The target is a DUF4248 domain-containing protein from Bacteroidaceae.

Target sequence: MINGQKEQAEQEFRLRTYKKNELAMMYFPDVSKAAASRNFRRWIRNCPPMMKELDAMGYDKNRQYLLKAEVAVIVKHLGEPF

Starting antibody Fv, with VH and VL each numbered sequentially: VH: EVQLVESGGGLVQPGGSLRLSCAASGFTISSHFMSWVRQAPGKGLEWVSVIDIEGSTYYADSVKGRFTISRHNSKNTLYLQMNSLRAEDTAVYYCARQNFTRMVWGQGTTVTVSS VL: DIVMTQSPSFLSASVGDRVTITCRASQGIGNFLAWYQQKPGKAPKLLIYAASIVKSGVPSRFSGSGSGTEFTLTISSLQPEDFATYYCQQQPNKLLRTFGQGTKLEIK

Computed backbone of the complex, before any changes:
């Protein structure tokens, strides 16, 4: 059977406010926090439709948190991290 | 335990129709991107269709206009309606939960399109 | 749709060999590429994502590189369990997750 059947009881992903580093680690769990953050920023920056939606809602690239609405846009474009 | 079980495959003549089902357990399908992926005998994997959490649907060019992905949330079941089937649609069809870096796969159901 | 083209389609190699498989995307996809391994009768297994991040539990002999349109999977010293079919898959910013046609790696 596929490995997913034997994964631990999966934590259900919740739409809420997250620290950027926290969400980055959820998307890129197999690298350091620093590497996860760099990859996460790269993936957001290199998805123009997602960046357009984020910019339209006042996304601030310098803010350390992502608002619930911003997380929803990210999940819409990338899928849930788990 | 997360599990996906496909059914509804079979033998059908060209031009015919089939509806595939995928019963999901251990998670709520409406909370995830759900997809169909197929593999023709001796061939590679081919992404077929996806439905997102908002219910929007997307299709590979090879099946657009002939196949329809849908879900029934209260039954926690994903469907693929396949119309105007062609010999090249012969494949094992996998249901999958499509997360960012993971896909959870079912065991597949076989569709054979032959005279 | 973005077309993913793998090279070679078929590769015969011996245990201990260094093996390189190439994937080309029809449009730039940044580092948004995954590599999967599939053995007969089994669902595909994720090896590498974001072009170069090796999934936990995958042996260190597997590595990935590339960006834009050209990507490479390398197995540094082939083991018996590595004989399988390998697929690249685009991951980026899209619900569409198209696969390459596959590279079948067989024992020489």
């Amino acid at each position: 059977m596929i490995n997913g059947q034997k994964e631990q009881a999966e934590q259900e992903f919740r739409l809420r406010t997250y620290k950027k580093n926290e969400l980055a680690m959820m998307y890129f769990p197999d690298v350091s926090k620093a590497a996860a953050s760099r990859n996460f920023r790269r993936w957001i920056r290199n998805c123009p439709p997602m960046m357009k939606e984020l910019d339209a809602m006042g996304y601030d690239k310098n803010r350390q948190y992502l608002l619930k609405a911003e997380v929803a846009v990210i999940v819409k474009h990338l899928g849930e991290p788990f | 335990e997360v599990q996906l079980v496909e059914s509804g495959g079979g033998l059908v003549q060209p031009g015919g129709s089939l509806r595939l089902s995928c019963a999901a357990s251990g998670f709520t399908i409406s909370s995830h991107f759900m997809s169909w992926v197929r593999q023709a005998p001796g061939k590679g994997l081919e992404w077929v269709s996806v439905i997102d959490i908002e219910g929007s649907t997307y299709y590979a060019d090879s099946v657009k206009g002939r196949f329809t992905i849908s879900r029934h949330n209260s039954k926690n079941t994903l469907y693929l309606q396949m119309n105007s089937l062609r010999a090249e649609d012969t494949a094992v069809y996998y249901c999958a939960r499509q997360n960012f870096t993971r896909m959870v796969w079912g065991q597949g159901t076989t569709v054979t399109v032959s005279s | 749709d973005i077309v993913m083209t793998q090279s070679p389609s078929f590769l015969s190699a011996s245990v201990g060999d260094r093996v390189t498989i190439t994937c080309r995307a029809s449009q730039g996809i940044g580092n948004f590429l995954a590599w999967y391994q599939q053995k007969p009768g089994k669902a595909p297994k994720l090896l590498i994502y974001a072009a170069s991040i090796v999934k936990s539990g995958v042996p260190s002999r597997f590595s990935g590189s590339g960006s834009g349109t050209e990507f490479t999977l390398t197995i540094s010293s082939l083991q018996p369990e590595d004989f399988a079919t390998y697929y690249c898959q685009q991951q980026p910013n899209k619900l569409l997750r198209t696969f390459g046609q596959g590279t079948k790696l067989e024992i020489k």

Every structure and outcome here is a computer prediction, with nothing measured in a lab.

What happens with VL G30K, which puts a lysine where a glycine only grazes the target's Arg42? Predicted binding stays about the same, and the starting design remains the reference. The lysine rests against target Asn46, while hydrogen bonds from VL Asn31 to target Trp43 and from VL Ser67 to target Arg42 disappear. The gain and the losses may cancel.

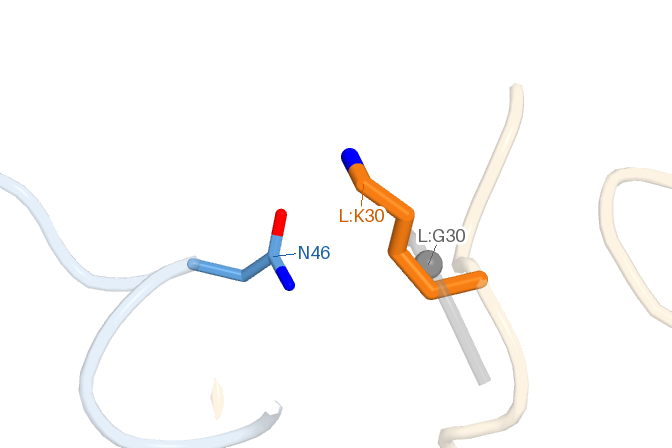
VL G30K beside target Asn46, with the old residue in gray, the new one in orange and the target in blue. Here and below, any dashes link polar atoms that lie close in one sampled model; the description keeps to bonds found in a majority of the models.

VL Ala50 sits against the target's Trp43, so what does an aromatic side chain do here, in A50W? The substitution is predicted to destabilize the complex and is dropped. The mutant has no reliably modelled pose from which to read contacts, but a tryptophan plausibly needs more room than this spot offers.

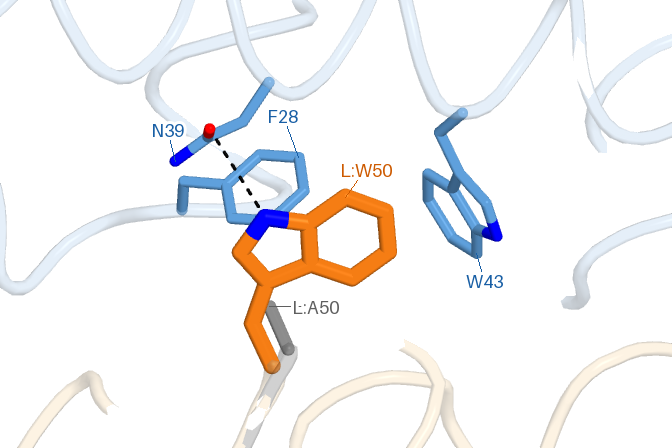
VL A50W with target Phe28, Asn39 and Trp43.

VL Asn93 brushes the target's Asn46, Cys47, His77 and Leu78. Does shortening it with N93S matter? The complex is predicted to be about as stable as before, so the reference stands. Serine finds no lasting contact, and VL Ser67 loses its hydrogen bond to target Arg42, which suggests that neither the asparagine nor that bond contributes much.

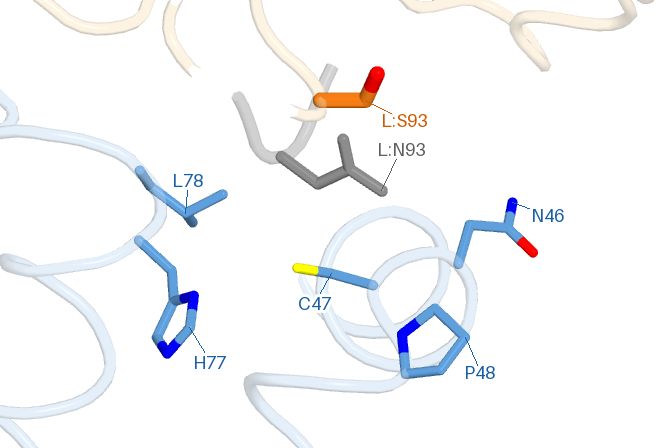
VL N93S with target Asn46, Cys47, Pro48, His77 and Leu78.

What about VL A50Q, which replaces the methyl group against target Trp43 with a flexible, polar side chain? This is predicted to diminish binding sharply, and alanine stays. The pose is too uncertain to interpret. Glutamine is smaller than tryptophan yet fares worse, so the cost of burying an amide may add to that of crowding.

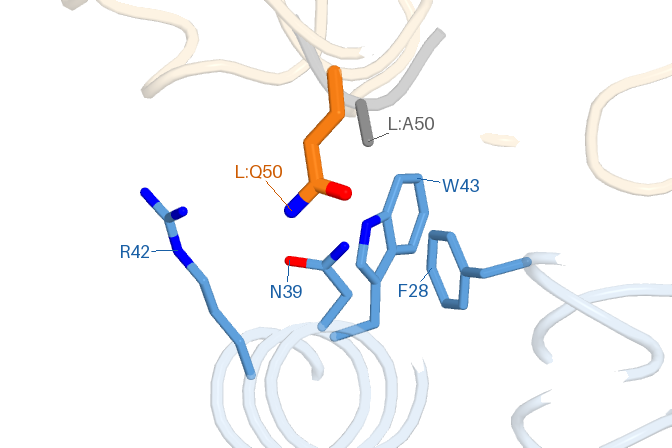
VL A50Q with target Phe28, Asn39, Arg42 and Trp43.

VL Phe32 lies against the target's Trp43 and Asn46. What follows when F32T takes its ring away? Predicted binding is essentially unchanged, and the reference keeps phenylalanine. Threonine still reaches Trp43 but not Asn46, and VH Phe100 loses touch with target Leu78. The remaining contact with the tryptophan may be all this position needs.

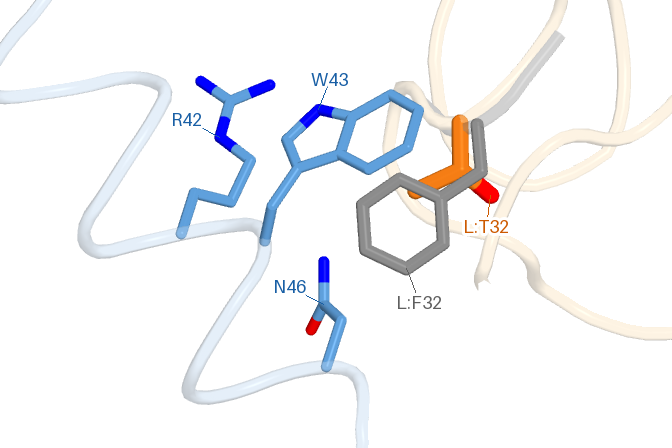
VL F32T with target Arg42, Trp43 and Asn46.

VL Ile53 nestles among the target's Phe28, Asp30 and Val31. How does the complex respond to I53V, a side chain one carbon shorter? The change is predicted to destabilize it and is not kept. Of those partners valine holds only Val31. Elsewhere, VL Ser67 loses its bond to target Arg42, and VH Arg102 meets target Phe82. Isoleucine's extra reach probably lets it cover this target loop.

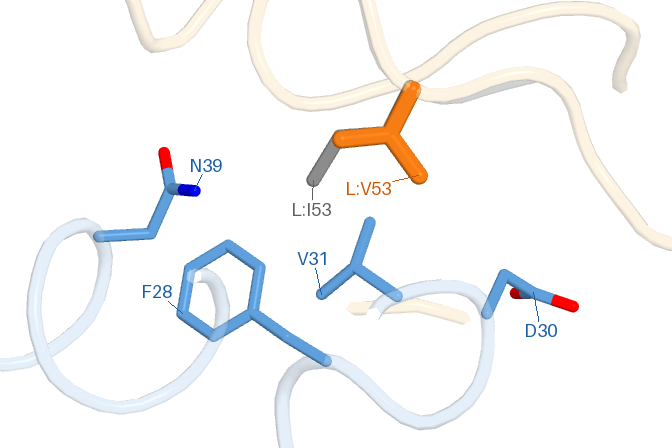
VL I53V with target Phe28, Asp30, Val31 and Asn39.

VH Asn99 leans on the target's last residue, Phe82, and hydrogen-bonds to its backbone. What if N99V makes it nonpolar? The prediction hardly moves, and the reference is retained. Valine keeps the packing without the bond, while contacts of VH Phe33 with target Lys76 and of VL Ser67 with target Arg42 lapse. The asparagine's hydrogen bond therefore seems dispensable in this setting.

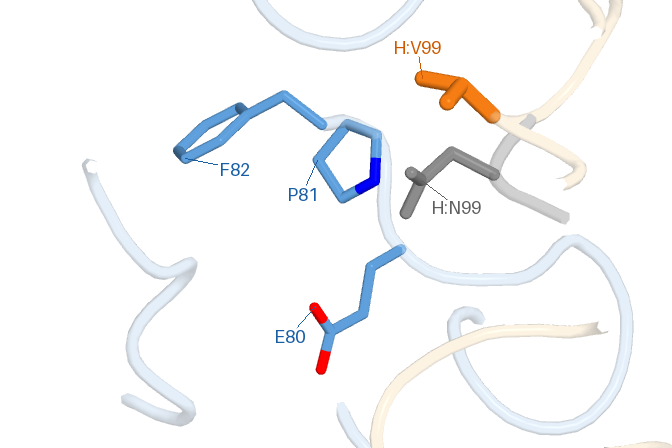
VH N99V with target Glu80, Pro81 and Phe82.

VL Gly30 makes only glancing contact with target Arg42, so how does a short, branched side chain fare there, in G30V? It is predicted to boost binding, and this mutant becomes the reference. Valine packs against both Arg42 and Asn46 of the target. Lysine reached only Asn46 and cost hydrogen bonds nearby, so the likely advantage is a compact group that adds contact without disturbing its neighbors.

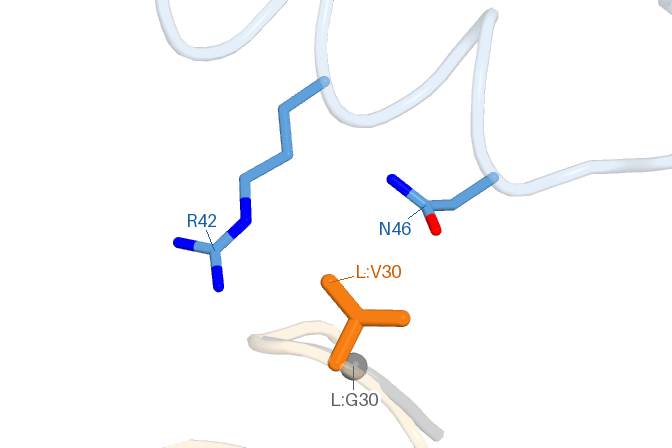
VL G30V with target Arg42 and Asn46.

What comes of making VH S31G, I53V and F100P together? Beforehand, VH Ser31 skims target Glu80 and VH Ile53 rests on target Lys76. VH Phe100 contacts the target's Tyr27, Phe28, Trp43 and Leu78, and shares a backbone hydrogen bond with its Glu80. The combination is predicted to stabilize the complex, and all three substitutions enter the reference.

VH Gly31 and Val53 touch their partners only lightly, while the proline lies along target Tyr27 and the stretch from Leu78 to Pro81. VH Thr101 now meets target Phe28 and Trp43, VH His32 bonds to target Glu80, and VH Asn99 loses its bond to target Phe82. Proline restricts the backbone and may hold CDR-H3 in a shape that fits, but no single substitution can be given the credit.

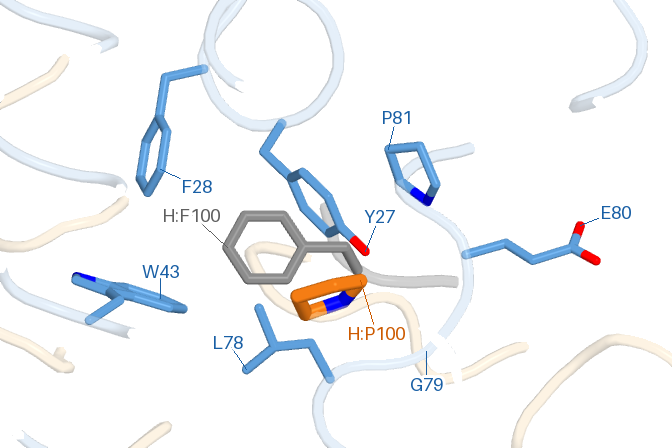
VH F100P with target Tyr27, Phe28, Trp43 and Leu78 through Pro81.

In this reference, VL Ala50 touches target Phe28. How does a medium-sized hydrophobic residue do, with A50L? Binding is predicted to diminish, so the mutant is set aside. Leucine reaches the target's Phe28, Asn39 and Trp43, but VH contacts rearrange. Despite some gains there, VH Pro100 leaves target Tyr27 and Leu78, and VH His32 loses its bond to target Glu80. Taken with tryptophan and glutamine, this suggests that extra bulk here keeps the antibody from seating well.

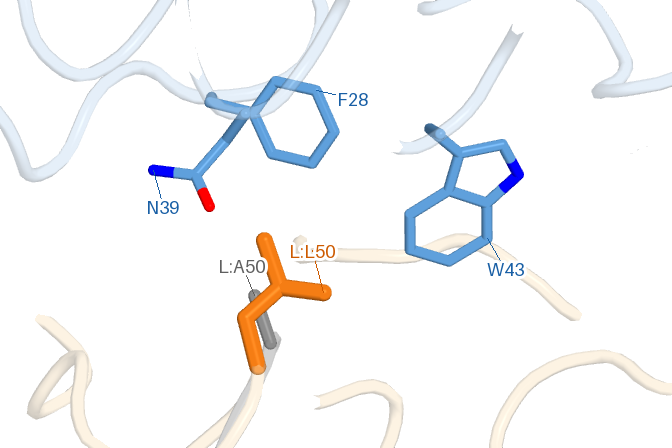
VL A50L with target Phe28, Asn39 and Trp43.

VH Thr101 sits against the target's Phe28 and Trp43. What is the effect of T101V, which trades its hydroxyl for a methyl? The swap is predicted to destabilize the complex and is discarded. Valine keeps only Phe28, and VH Pro100 gives up target Gly79 and Glu80 while gaining Trp43, among other shifts. Since the two side chains are so alike in shape, the hydroxyl is probably what is missed.

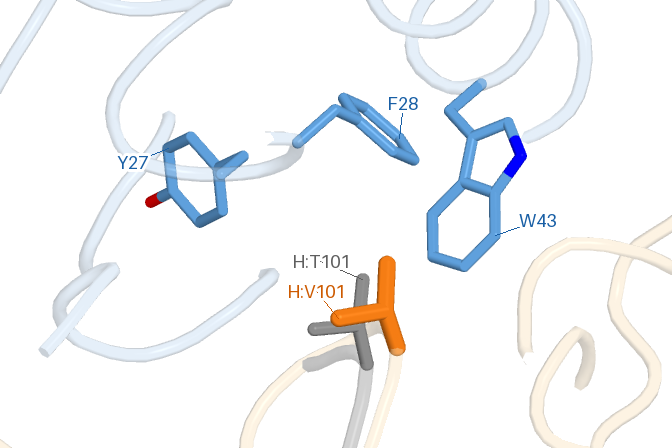
VH T101V with target Tyr27, Phe28 and Trp43.

And VH P100K, which puts a long, charged residue where proline lines target Tyr27 and Leu78 through Pro81? It is predicted to diminish binding, leaving proline in the reference. Lysine touches target Trp43 and Leu78 and forms a backbone hydrogen bond with the latter, but drops the proline's other contacts. New hydrogen bonds from VH Arg97, VH Arg102 and VL Ser67 apparently cannot make up for the loss of a snug, nonpolar ring.

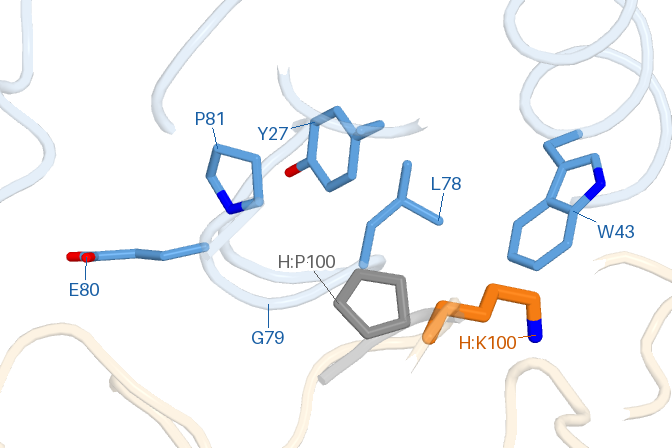
VH P100K with target Tyr27, Trp43 and Leu78 through Pro81.

What if VH Thr101, against target Phe28 and Trp43, keeps its hydroxyl and sheds its methyl, as in T101S? This substitution is predicted to stabilize the complex and is carried into the reference. Serine exchanges that packing for a hydrogen bond to the backbone of target Tyr27. VH Gly31 gains a backbone bond with target Glu80 as VH His32 loses its own bond to that residue. VH His32 and Phe33 add packing, while VH Pro100 loses some. Considering valine as well, the position seems to suit a small residue that can bring a hydroxyl close to the target's backbone.

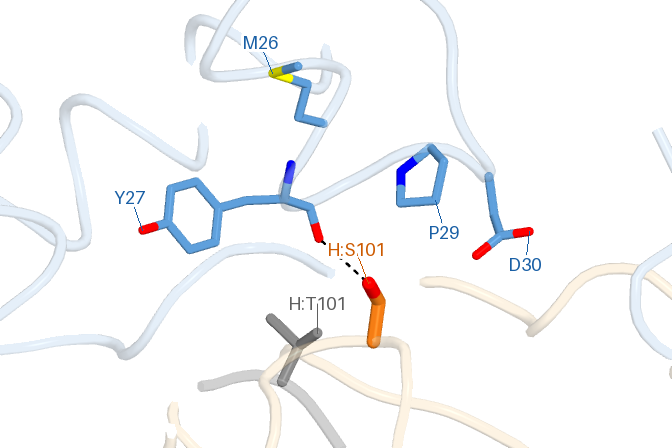
VH T101S, with the old binder laid onto the new pose, beside target Met26, Tyr27, Pro29 and Asp30.

VH His32 now rests on the target's Glu80 and Phe82. What does a positive charge bring, through H32R? The mutant is predicted to have diminished binding, and histidine stays. Arginine forms salt bridges with target Glu12 and Glu80 and bonds to the backbone of Phe82. However, VH Gly31, Asn99 and Arg102 lose hydrogen bonds to the target's backbone at Glu80, Pro81 and Met26, respectively. Those bonds may be worth more than the new charge pairs.

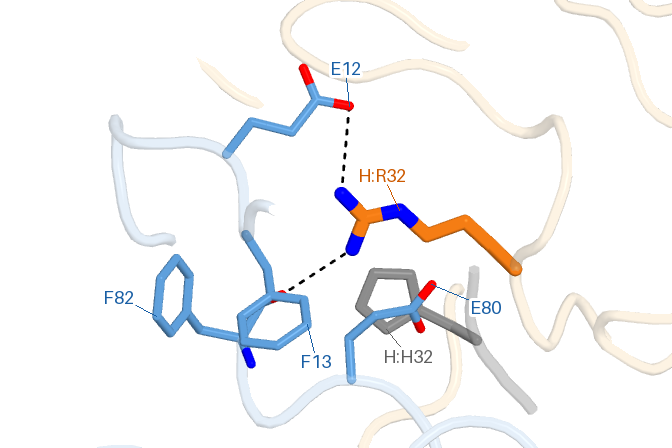
VH H32R with target Glu12, Phe13, Glu80 and Phe82.

VL Tyr49, a framework residue, contacts target Phe28 and Asp30 and hydrogen-bonds to both the backbone and side chain of Asp30. How does Y49Q compare? It is predicted to destabilize the complex severely, and the reference keeps tyrosine. Glutamine still touches Phe28 and bonds to the backbone of target Tyr27, but loses all hold on Asp30, and VH contacts shift too. The rigid ring probably both covers this loop and places its hydroxyl where glutamine cannot reach.

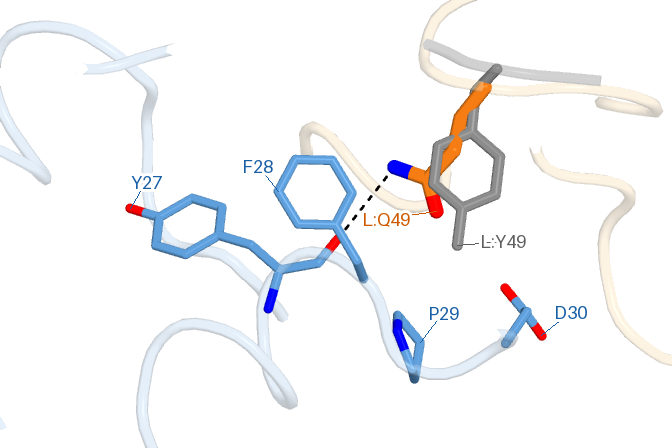
VL Y49Q with target Tyr27, Phe28, Pro29 and Asp30.

Which design comes out best overall? It carries VL G30V with VH S31G, I53V, F100P and T101S. Together these are predicted to boost binding greatly over the start, and the interface is modelled with confidence.

Final sequence: VH: EVQLVESGGGLVQPGGSLRLSCAASGFTISGHFMSWVRQAPGKGLEWVSVIDVEGSTYYADSVKGRFTISRHNSKNTLYLQMNSLRAEDTAVYYCARQNPSRMVWGQGTTVTVSS VL: DIVMTQSPSFLSASVGDRVTITCRASQGIVNFLAWYQQKPGKAPKLLIYAASIVKSGVPSRFSGSGSGTEFTLTISSLQPEDFATYYCQQQPNKLLRTFGQGTKLEIK

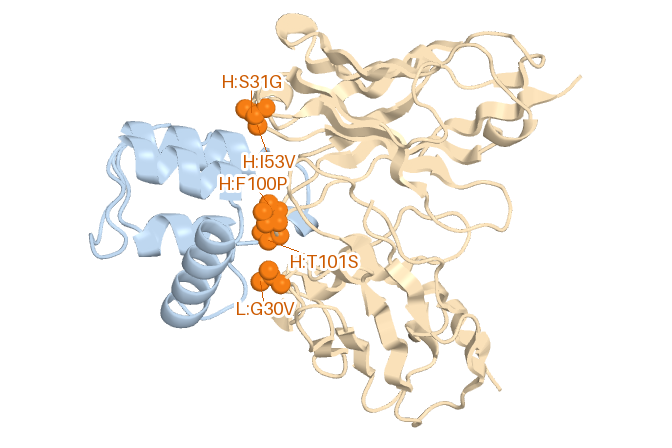
The whole final complex, with the target in pale blue, the binder in pale orange and the side chains that differ from the start as orange spheres.

So what does this target want from a binder? Along its loop from Phe28 to Val31, the predictions favor the ring and hydroxyl of VL Tyr49 and the full length of VL Ile53. Beside target Trp43 they favor a very small residue, VL Ala50, and against target Arg42 and Asn46 a compact hydrophobic one, VL Val30. VL positions 32 and 93 and VH position 99 appear more forgiving, though each is tested with only one substitute.

On the VH side, the predictions favor a close fit to the target's backbone around Tyr27 and Glu80. That means a small hydroxyl-bearing residue at VH 101, histidine over arginine at VH 32, and proline at VH 100 in the company of VH Gly31 and Val53. They disfavor larger residues at VL 50, glutamine at VL 49, a shorter side chain at VL 53, valine at VH 101, and long cationic residues at VH 32 or 100. An added contact or salt bridge is best judged together with whatever it displaces elsewhere in the interface.